The target is a RidA family protein from Actinomadura.

Target sequence: MTEKITRINPEGLHETPGYHHITVVEAGRTAHLAGQCPVGLDGEVVGVGDLDAQIDQVVVNSMAALRAVEAGPEDVVRSVIYVASGDQKVLGHAWARLADSPLAEAFTTASTLLGVAQLGFSDQLIEIDLTAAL

Starting binder sequence: QSIEDIIDRAEALAAQNKKYRFLRKAADWYERYANATDPAERHRALLYGVAIIEFYRKDTDPEVRSLLAKMDAFLQEHPEDYAAVKKQQ

Co-folded model of the target and the binder:
Amino acid sequence: MTEKITRINPEGLHETPGYHHITVVEAGRTAHLAGQCPVGLDGEVVGVGDLDAQIDQVVVNSMAALRAVEAGPEDVVRSVIYVASGDQKVLGHAWARLADSPLAEAFTTASTLLGVAQLGFSDQLIEIDLTAAL
Amino acid sequence: QSIEDIIDRAEALAAQNKKYRFLRKAADWYERYANATDPAERHRALLYGVAIIEFYRKDTDPEVRSLLAKMDAFLQEHPEDYAAVKKQQ
């Protein structure tokens, strides 16, 4: 049996809060999504000063991008979450909110969570990079 | 009861074709909206449900169109909440 995607938490590595240490992908097509930002259809950042609103918009945008290539959150093989904050509690909050969203399965794969000083759009508080196996 | 019909129809579509698995997710968020009492949670759940169903507006499958009509009828019962989430769209 050949599975397209295999997720592994081996003995000898710490327990994780939901992600897998290793994701193995069989050869095939890969979709590399541009970093998804909390920008609405009007081109403006949604929820200035409101991290929760921005997380929700990034979730919506990420789902739309995955849908465009007929992928779902369960097809995501790598995710990186950037939060414009130096506060670990804010990072943990963003992780928890993402894990309680329609995008949740995207964060069971190989995942990285980072606090950063700035993101690319003015007033942007969150961005996520996703890679999906097609 | 109306939510139960939406969930059952969405589940059947998702079982038939992988591209409809998001409709099942939308149905789950409609259910979460219907059951939540906290205004922020209601807003969030409806935002997700409404955003997802928009992916399917051009789908010509009669079963999909029928399901979207049921989901739209549900939204018409909640016009102020629907208007609030549309502002983010």

Nothing here was measured in a lab: the structures are computer predictions, and every effect is judged from them.

Q: With the starting binder as the template, what does Arg44Asp, in its third helix, do?

A: The modelled interface deteriorates sharply. Arg44 forms salt bridges with target Asp56 and Asp100 and hydrogen bonds to the backbone of Arg97 and Asp100. The mutant has no reliable predicted pose, probably because a short, negative side chain cannot make these bonds and repels both aspartates.

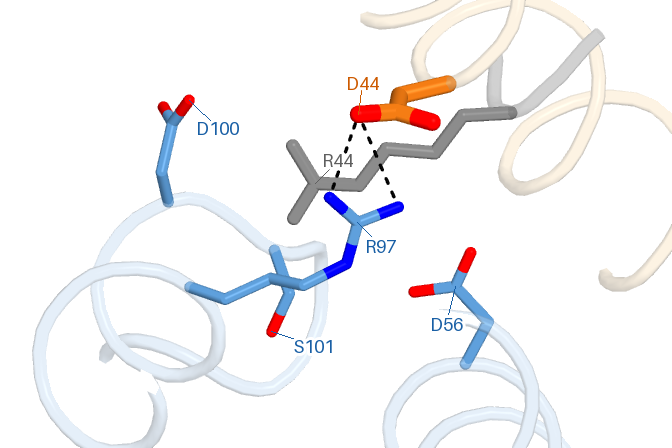
Arg44Asp near target Asp56, Arg97 and Asp100, with the old side chain gray, the new one orange and target residues blue. The close-ups each come from a single predicted structure, whose polar contacts are dashed; the text counts only contacts that most of the models share.

Q: How does Phe22Trp/Arg32Glu/Leu47Val/Phe55Trp, spanning the second and third helices, fare?

A: This mutant's modelled interface deteriorates. Glu32 loses the arginine's salt bridge to target Asp100. Trp22 trades target Gly72 for Arg67, Val47 only grazes the target, and Trp55 keeps the phenylalanine's partners. The charge reversal is a plausible cause, but is not isolated.

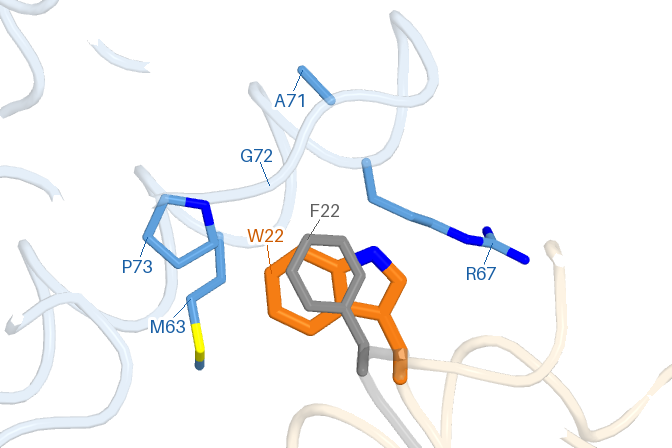
Phe22Trp beside target Met63, Arg67, Gly72 and Pro73.

Q: What follows from Lys18Ser, in a binder loop?

A: The modelled interface is essentially unchanged. Lys18 lies near the target's like-charged Lys4, while serine makes no lasting contact. Any repulsion there seems to cost little, and the template stays.

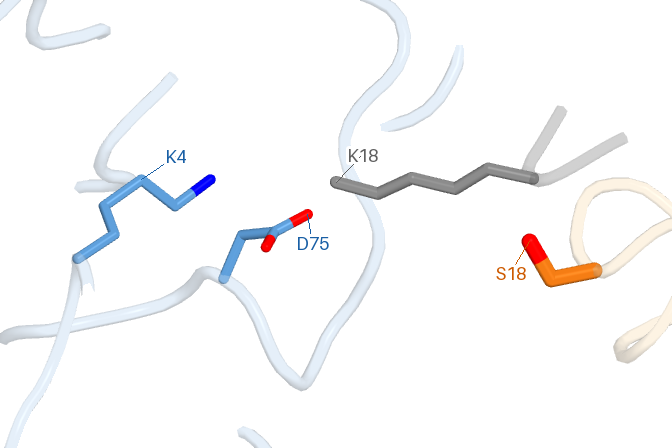
Lys18Ser with target Lys4 and Asp75.

Q: What happens with Phe22Ala/Arg32Thr/Arg44Glu/Phe55Asp?

A: The modelled interface deteriorates severely, leaving no dependable pose. The mutant gives up two aromatic rings that cover target Met63 and two arginines that pair with target Asp100. Both kinds of loss may contribute.

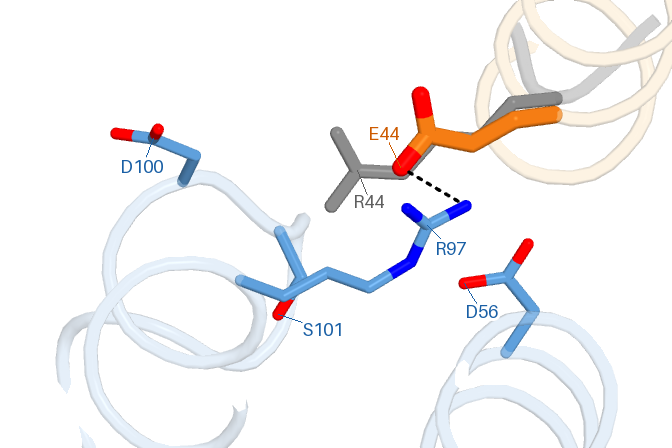
Arg44Glu near target Asp56, Arg97 and Asp100.

Q: What is the effect of Arg44Tyr?

A: A large deterioration of the modelled interface follows. Tyrosine still rests against target Asp56 and Arg97 and hydrogen bonds to Asp100, but both salt bridges and the arginine's backbone bonds are gone. Together with the acidic replacements, this suggests that the site needs arginine's charge and hydrogen bond donors, which bulk cannot replace.

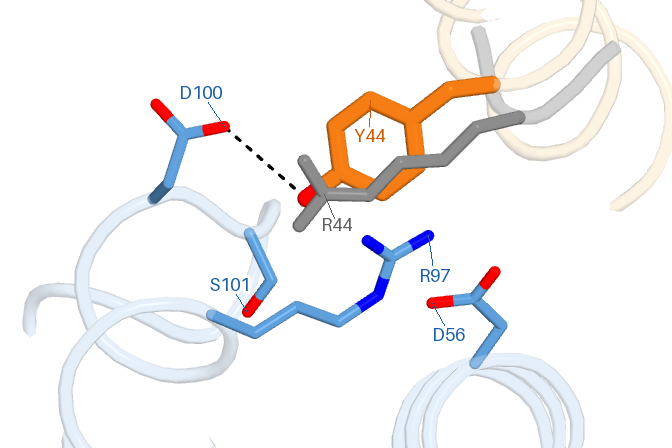
Arg44Tyr with target Asp56, Arg97, Asp100 and Ser101.

Q: How does Leu47Phe, in the third helix, fare?

A: The modelled interface improves greatly. Leucine only brushes target Asp56, whereas phenylalanine packs against both Asp56 and Val60, so the larger ring probably fills space left empty before. Binder Lys25 also gains a hydrogen bond to the backbone of target Pro102. This mutant becomes the template.

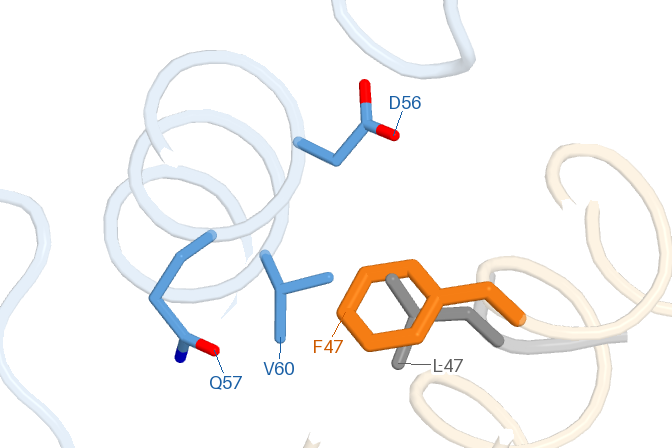
Leu47Phe beside target Asp56, Gln57 and Val60.

Q: What does Lys25Asn/Tyr48Phe/Phe55Leu/Tyr56Glu do?

A: The modelled interface holds about level, and the template stays. Asn25 loses the salt bridge to target Glu105 but keeps the backbone bond to Pro102. Phe48 retains tyrosine's packing without its hydrogen bond to target Asp56. Leu55 covers less of the target, while Glu56 adds a salt bridge to target Arg67. Gains and losses may cancel.

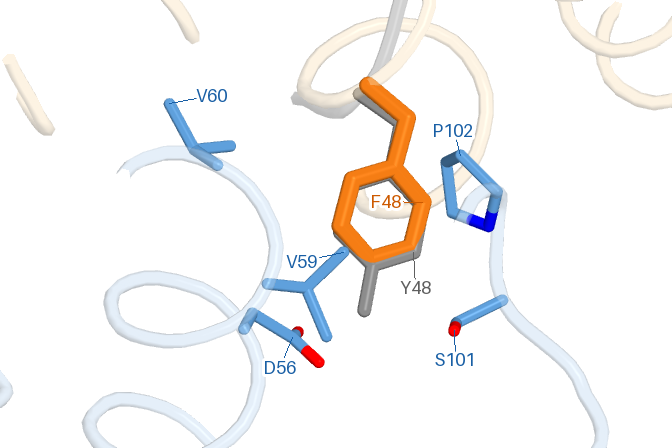
Tyr48Phe among target Asp56, Val59, Val60, Ser101 and Pro102.

Q: What comes of Phe55Trp alone?

A: Little changes in the modelled interface. Like phenylalanine, tryptophan lies against target Met63, Ala64 and Arg67, though it loses Val60. This patch appears to accept either ring, and the template is retained.

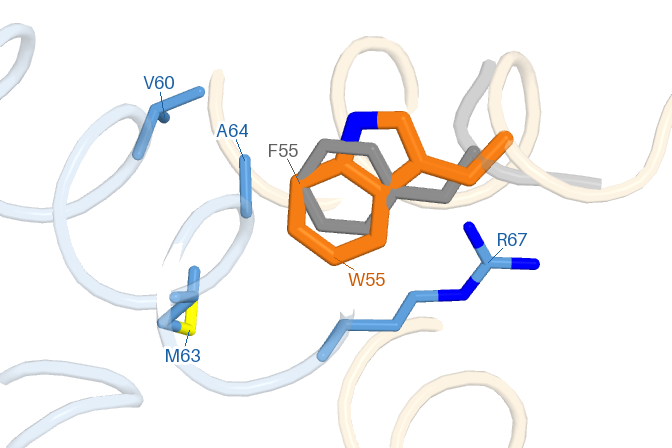
Phe55Trp with target Val60, Met63, Ala64 and Arg67.

Q: How does Glu11Ala, in the first helix, fare?

A: It leaves the modelled interface much as it was, consistent with neither side chain making lasting contact with the target. The mutation is not kept.

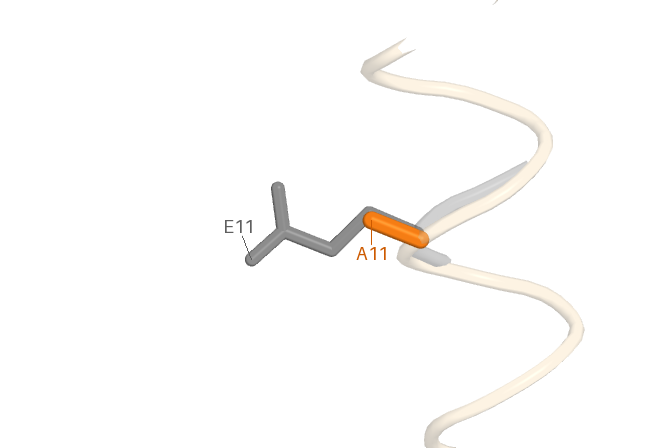
Glu11Ala, with no target residue close enough to draw.

Q: What happens with Phe22Tyr/Lys25Leu/Ile52Ala/Phe55Leu?

A: The modelled interface deteriorates. Leu25 cannot make lysine's bonds to target Glu105 and Pro102, and Ala52 largely gives up isoleucine's packing on target Met63 and Pro102. Leu55 loses target Val60, while Tyr22 adds a hydrogen bond to the backbone of target Ala71. Thinner packing and lost polar contacts may outweigh that gain, but no single mutation can be blamed.

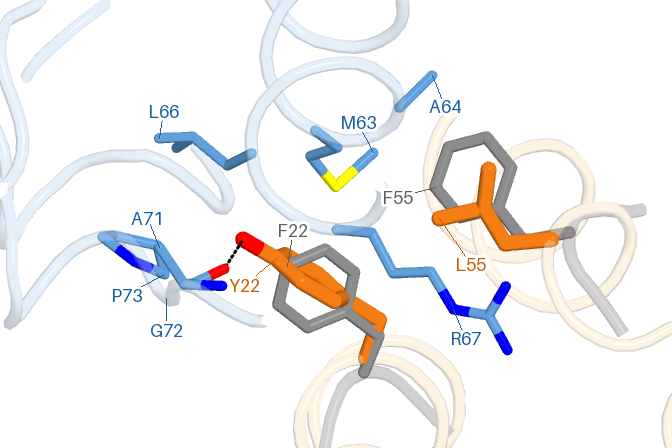
Phe22Tyr and Phe55Leu around target Met63, Arg67, Ala71 and Pro73.

Q: What is the effect of Arg44Glu/Phe47Ser/Ile52Tyr/Phe55Asp, all in the third helix?

A: The modelled interface deteriorates drastically, and the binder cannot be placed with confidence. Glu44 reverses the charge facing target Asp100, Ser47 and Asp55 remove rings that cover target Val60, and Tyr52 adds bulk where isoleucine meets target Met63 and Pro102. The earlier mutants suggest that losing Arg44 could be enough.

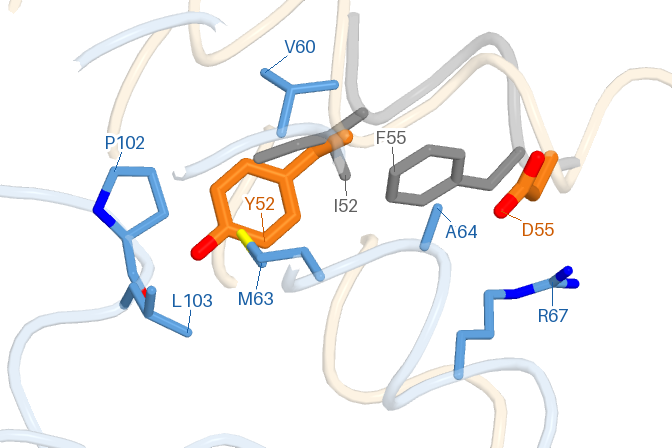
Phe55Asp and Ile52Tyr laid onto the template's pose, near target Val60, Met63, Arg67 and Pro102.

Q: What does Glu11Ala/Phe47Leu/Tyr48Asp/Phe55Asp do?

A: Here the modelled interface deteriorates heavily, with no trustworthy pose. Glu11Ala is neutral alone, but Leu47 undoes the earlier gain. Asp48 and Asp55 replace rings that cover target Val59, Val60, Met63 and Pro102. Burying charges on this nonpolar surface is probably costly, especially with Asp48 close to target Asp56.

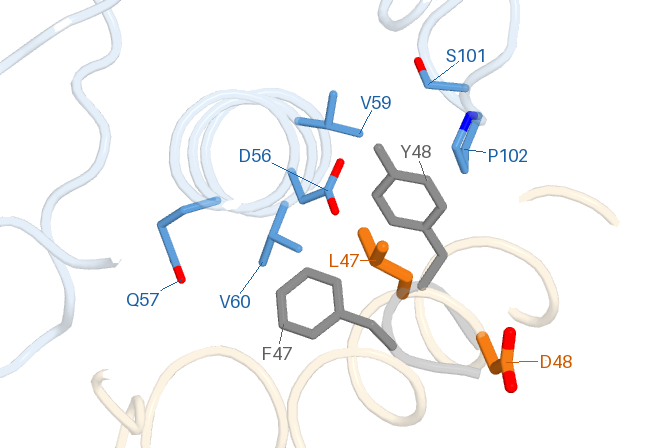
Tyr48Asp and Phe47Leu near target Asp56, Val59, Val60 and Pro102.

Q: How does Tyr56Trp, in the third helix, fare?

A: There is no real change in the modelled interface, so the template stands. Either ring leans on target Arg67. Elsewhere, binder Lys18 gains a salt bridge to target Asp75 as binder Arg21 loses one. The larger ring seems to add nothing.

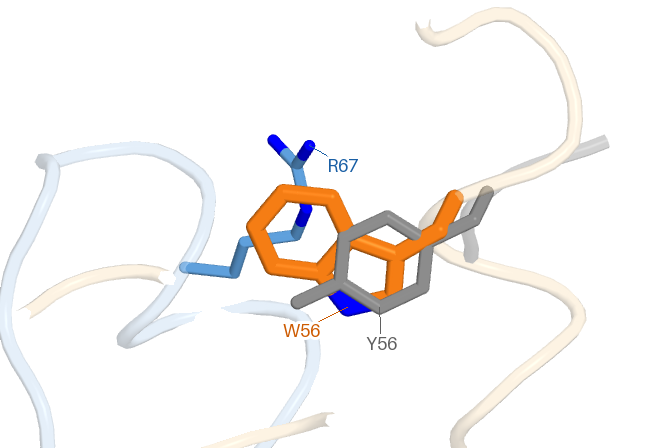
Tyr56Trp beside target Arg67.

Q: What follows from Arg32Tyr, in the second helix?

A: The modelled interface deteriorates. The salt bridge to target Asp100 disappears, and tyrosine finds no stable partner. Binder Lys25, Trp29 and Tyr48 each lose a contact too, suggesting that Arg32 helps seat the surrounding interface.

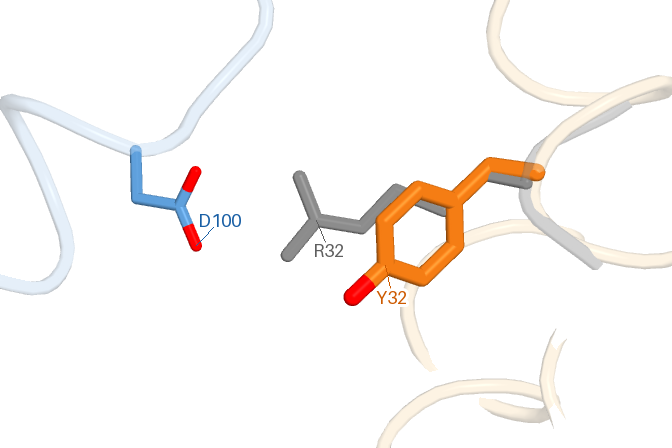
Arg32Tyr near target Asp100.

Q: What happens with Arg9Gln/Trp29Met/Tyr48Phe/Phe55Trp?

A: The modelled interface improves, and this mutant becomes the template. Position 9 has no lasting target contact either way. Met29 keeps only target Pro102, where tryptophan also reached Asp100 and Ser101. Phe48 preserves its packing but drops the hydrogen bond to target Asp56, and Trp55 still covers target Met63, Ala64 and Arg67. Binder Tyr56 gains a hydrogen bond to Arg67, and binder Arg21 now touches target Gly72. These contacts do not clearly explain the gain. Phe55Trp is neutral alone and the others are not isolated, so the credit belongs to the set.

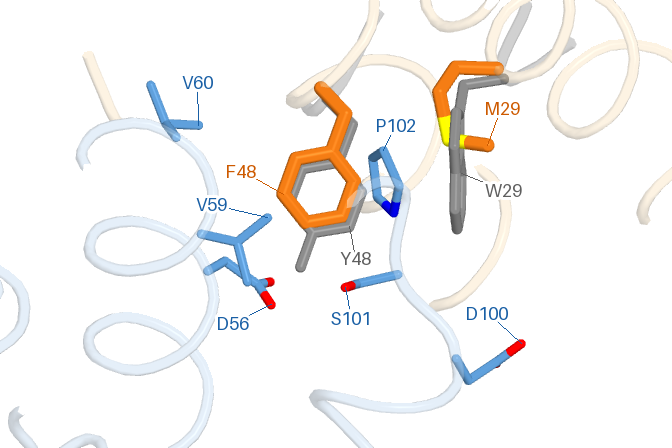
Tyr48Phe and Trp29Met near target Asp56, Val60, Asp100 and Pro102.

Q: What is the effect of Arg21Ala/Phe22Asp/Met29Ser/Phe47Tyr?

A: The modelled interface deteriorates steeply, and no convincing pose remains. Ala21 cannot form arginine's salt bridges to target Glu74 and Asp75, and Asp22 puts a charge where a ring lay against target Met63 and Pro73. Ser29 shortens the side chain facing target Pro102, while Tyr47 adds a hydroxyl near target Asp56 and Val60. The first two look most disruptive, though none is tested alone.

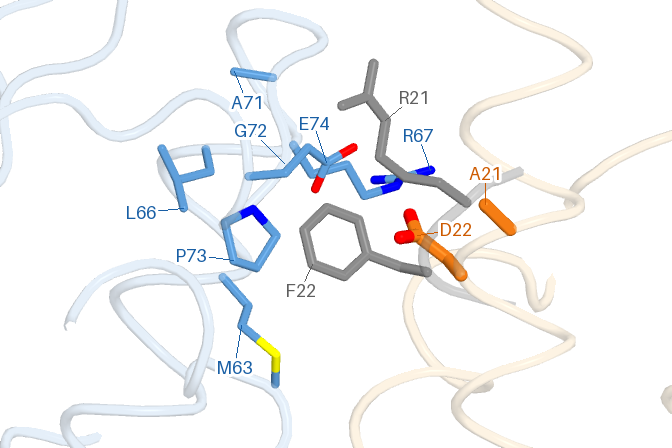
Phe22Asp and Arg21Ala laid onto the template's pose, near target Met63, Pro73 and Glu74.

The best design overall carries Arg9Gln/Trp29Met/Leu47Phe/Tyr48Phe/Phe55Trp, and its modelled interface is greatly improved over the start.

Final binder sequence: QSIEDIIDQAEALAAQNKKYRFLRKAADMYERYANATDPAERHRALFFGVAIIEWYRKDTDPEVRSLLAKMDAFLQEHPEDYAAVKKQQ

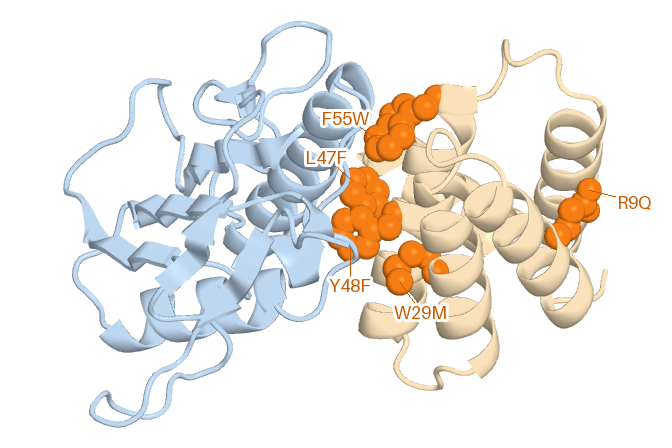
The final complex, with the target pale blue, the binder pale orange and side chains that differ from the start as orange spheres.

Against this target, the predictions favor a nonpolar center bordered by positive side chains. Binder Phe47 gives the clearest single gain, reaching target Asp56 and Val60. Rings at binder positions 22, 48 and 55, helped by Ala51, Ile52 and Met29, cover the surface formed by target Val59, Val60, Met63, Ala64, Pro73 and Pro102. Position 55 accepts phenylalanine or tryptophan, position 48 can do without its hydroxyl, and position 56 takes either tyrosine or tryptophan against target Arg67.

Around that center, the predictions favor arginine at binder position 44 above all, facing target Asp56 and the backbone of Arg97 and Asp100, and at position 32, paired with Asp100. Binder Arg21 and Lys25 meet target Glu74, Asp75 and Glu105, though their individual worth is untested. The changes to avoid are replacing Arg44 or Arg32 and, judging from combined mutants, putting small or acidic side chains into the nonpolar center.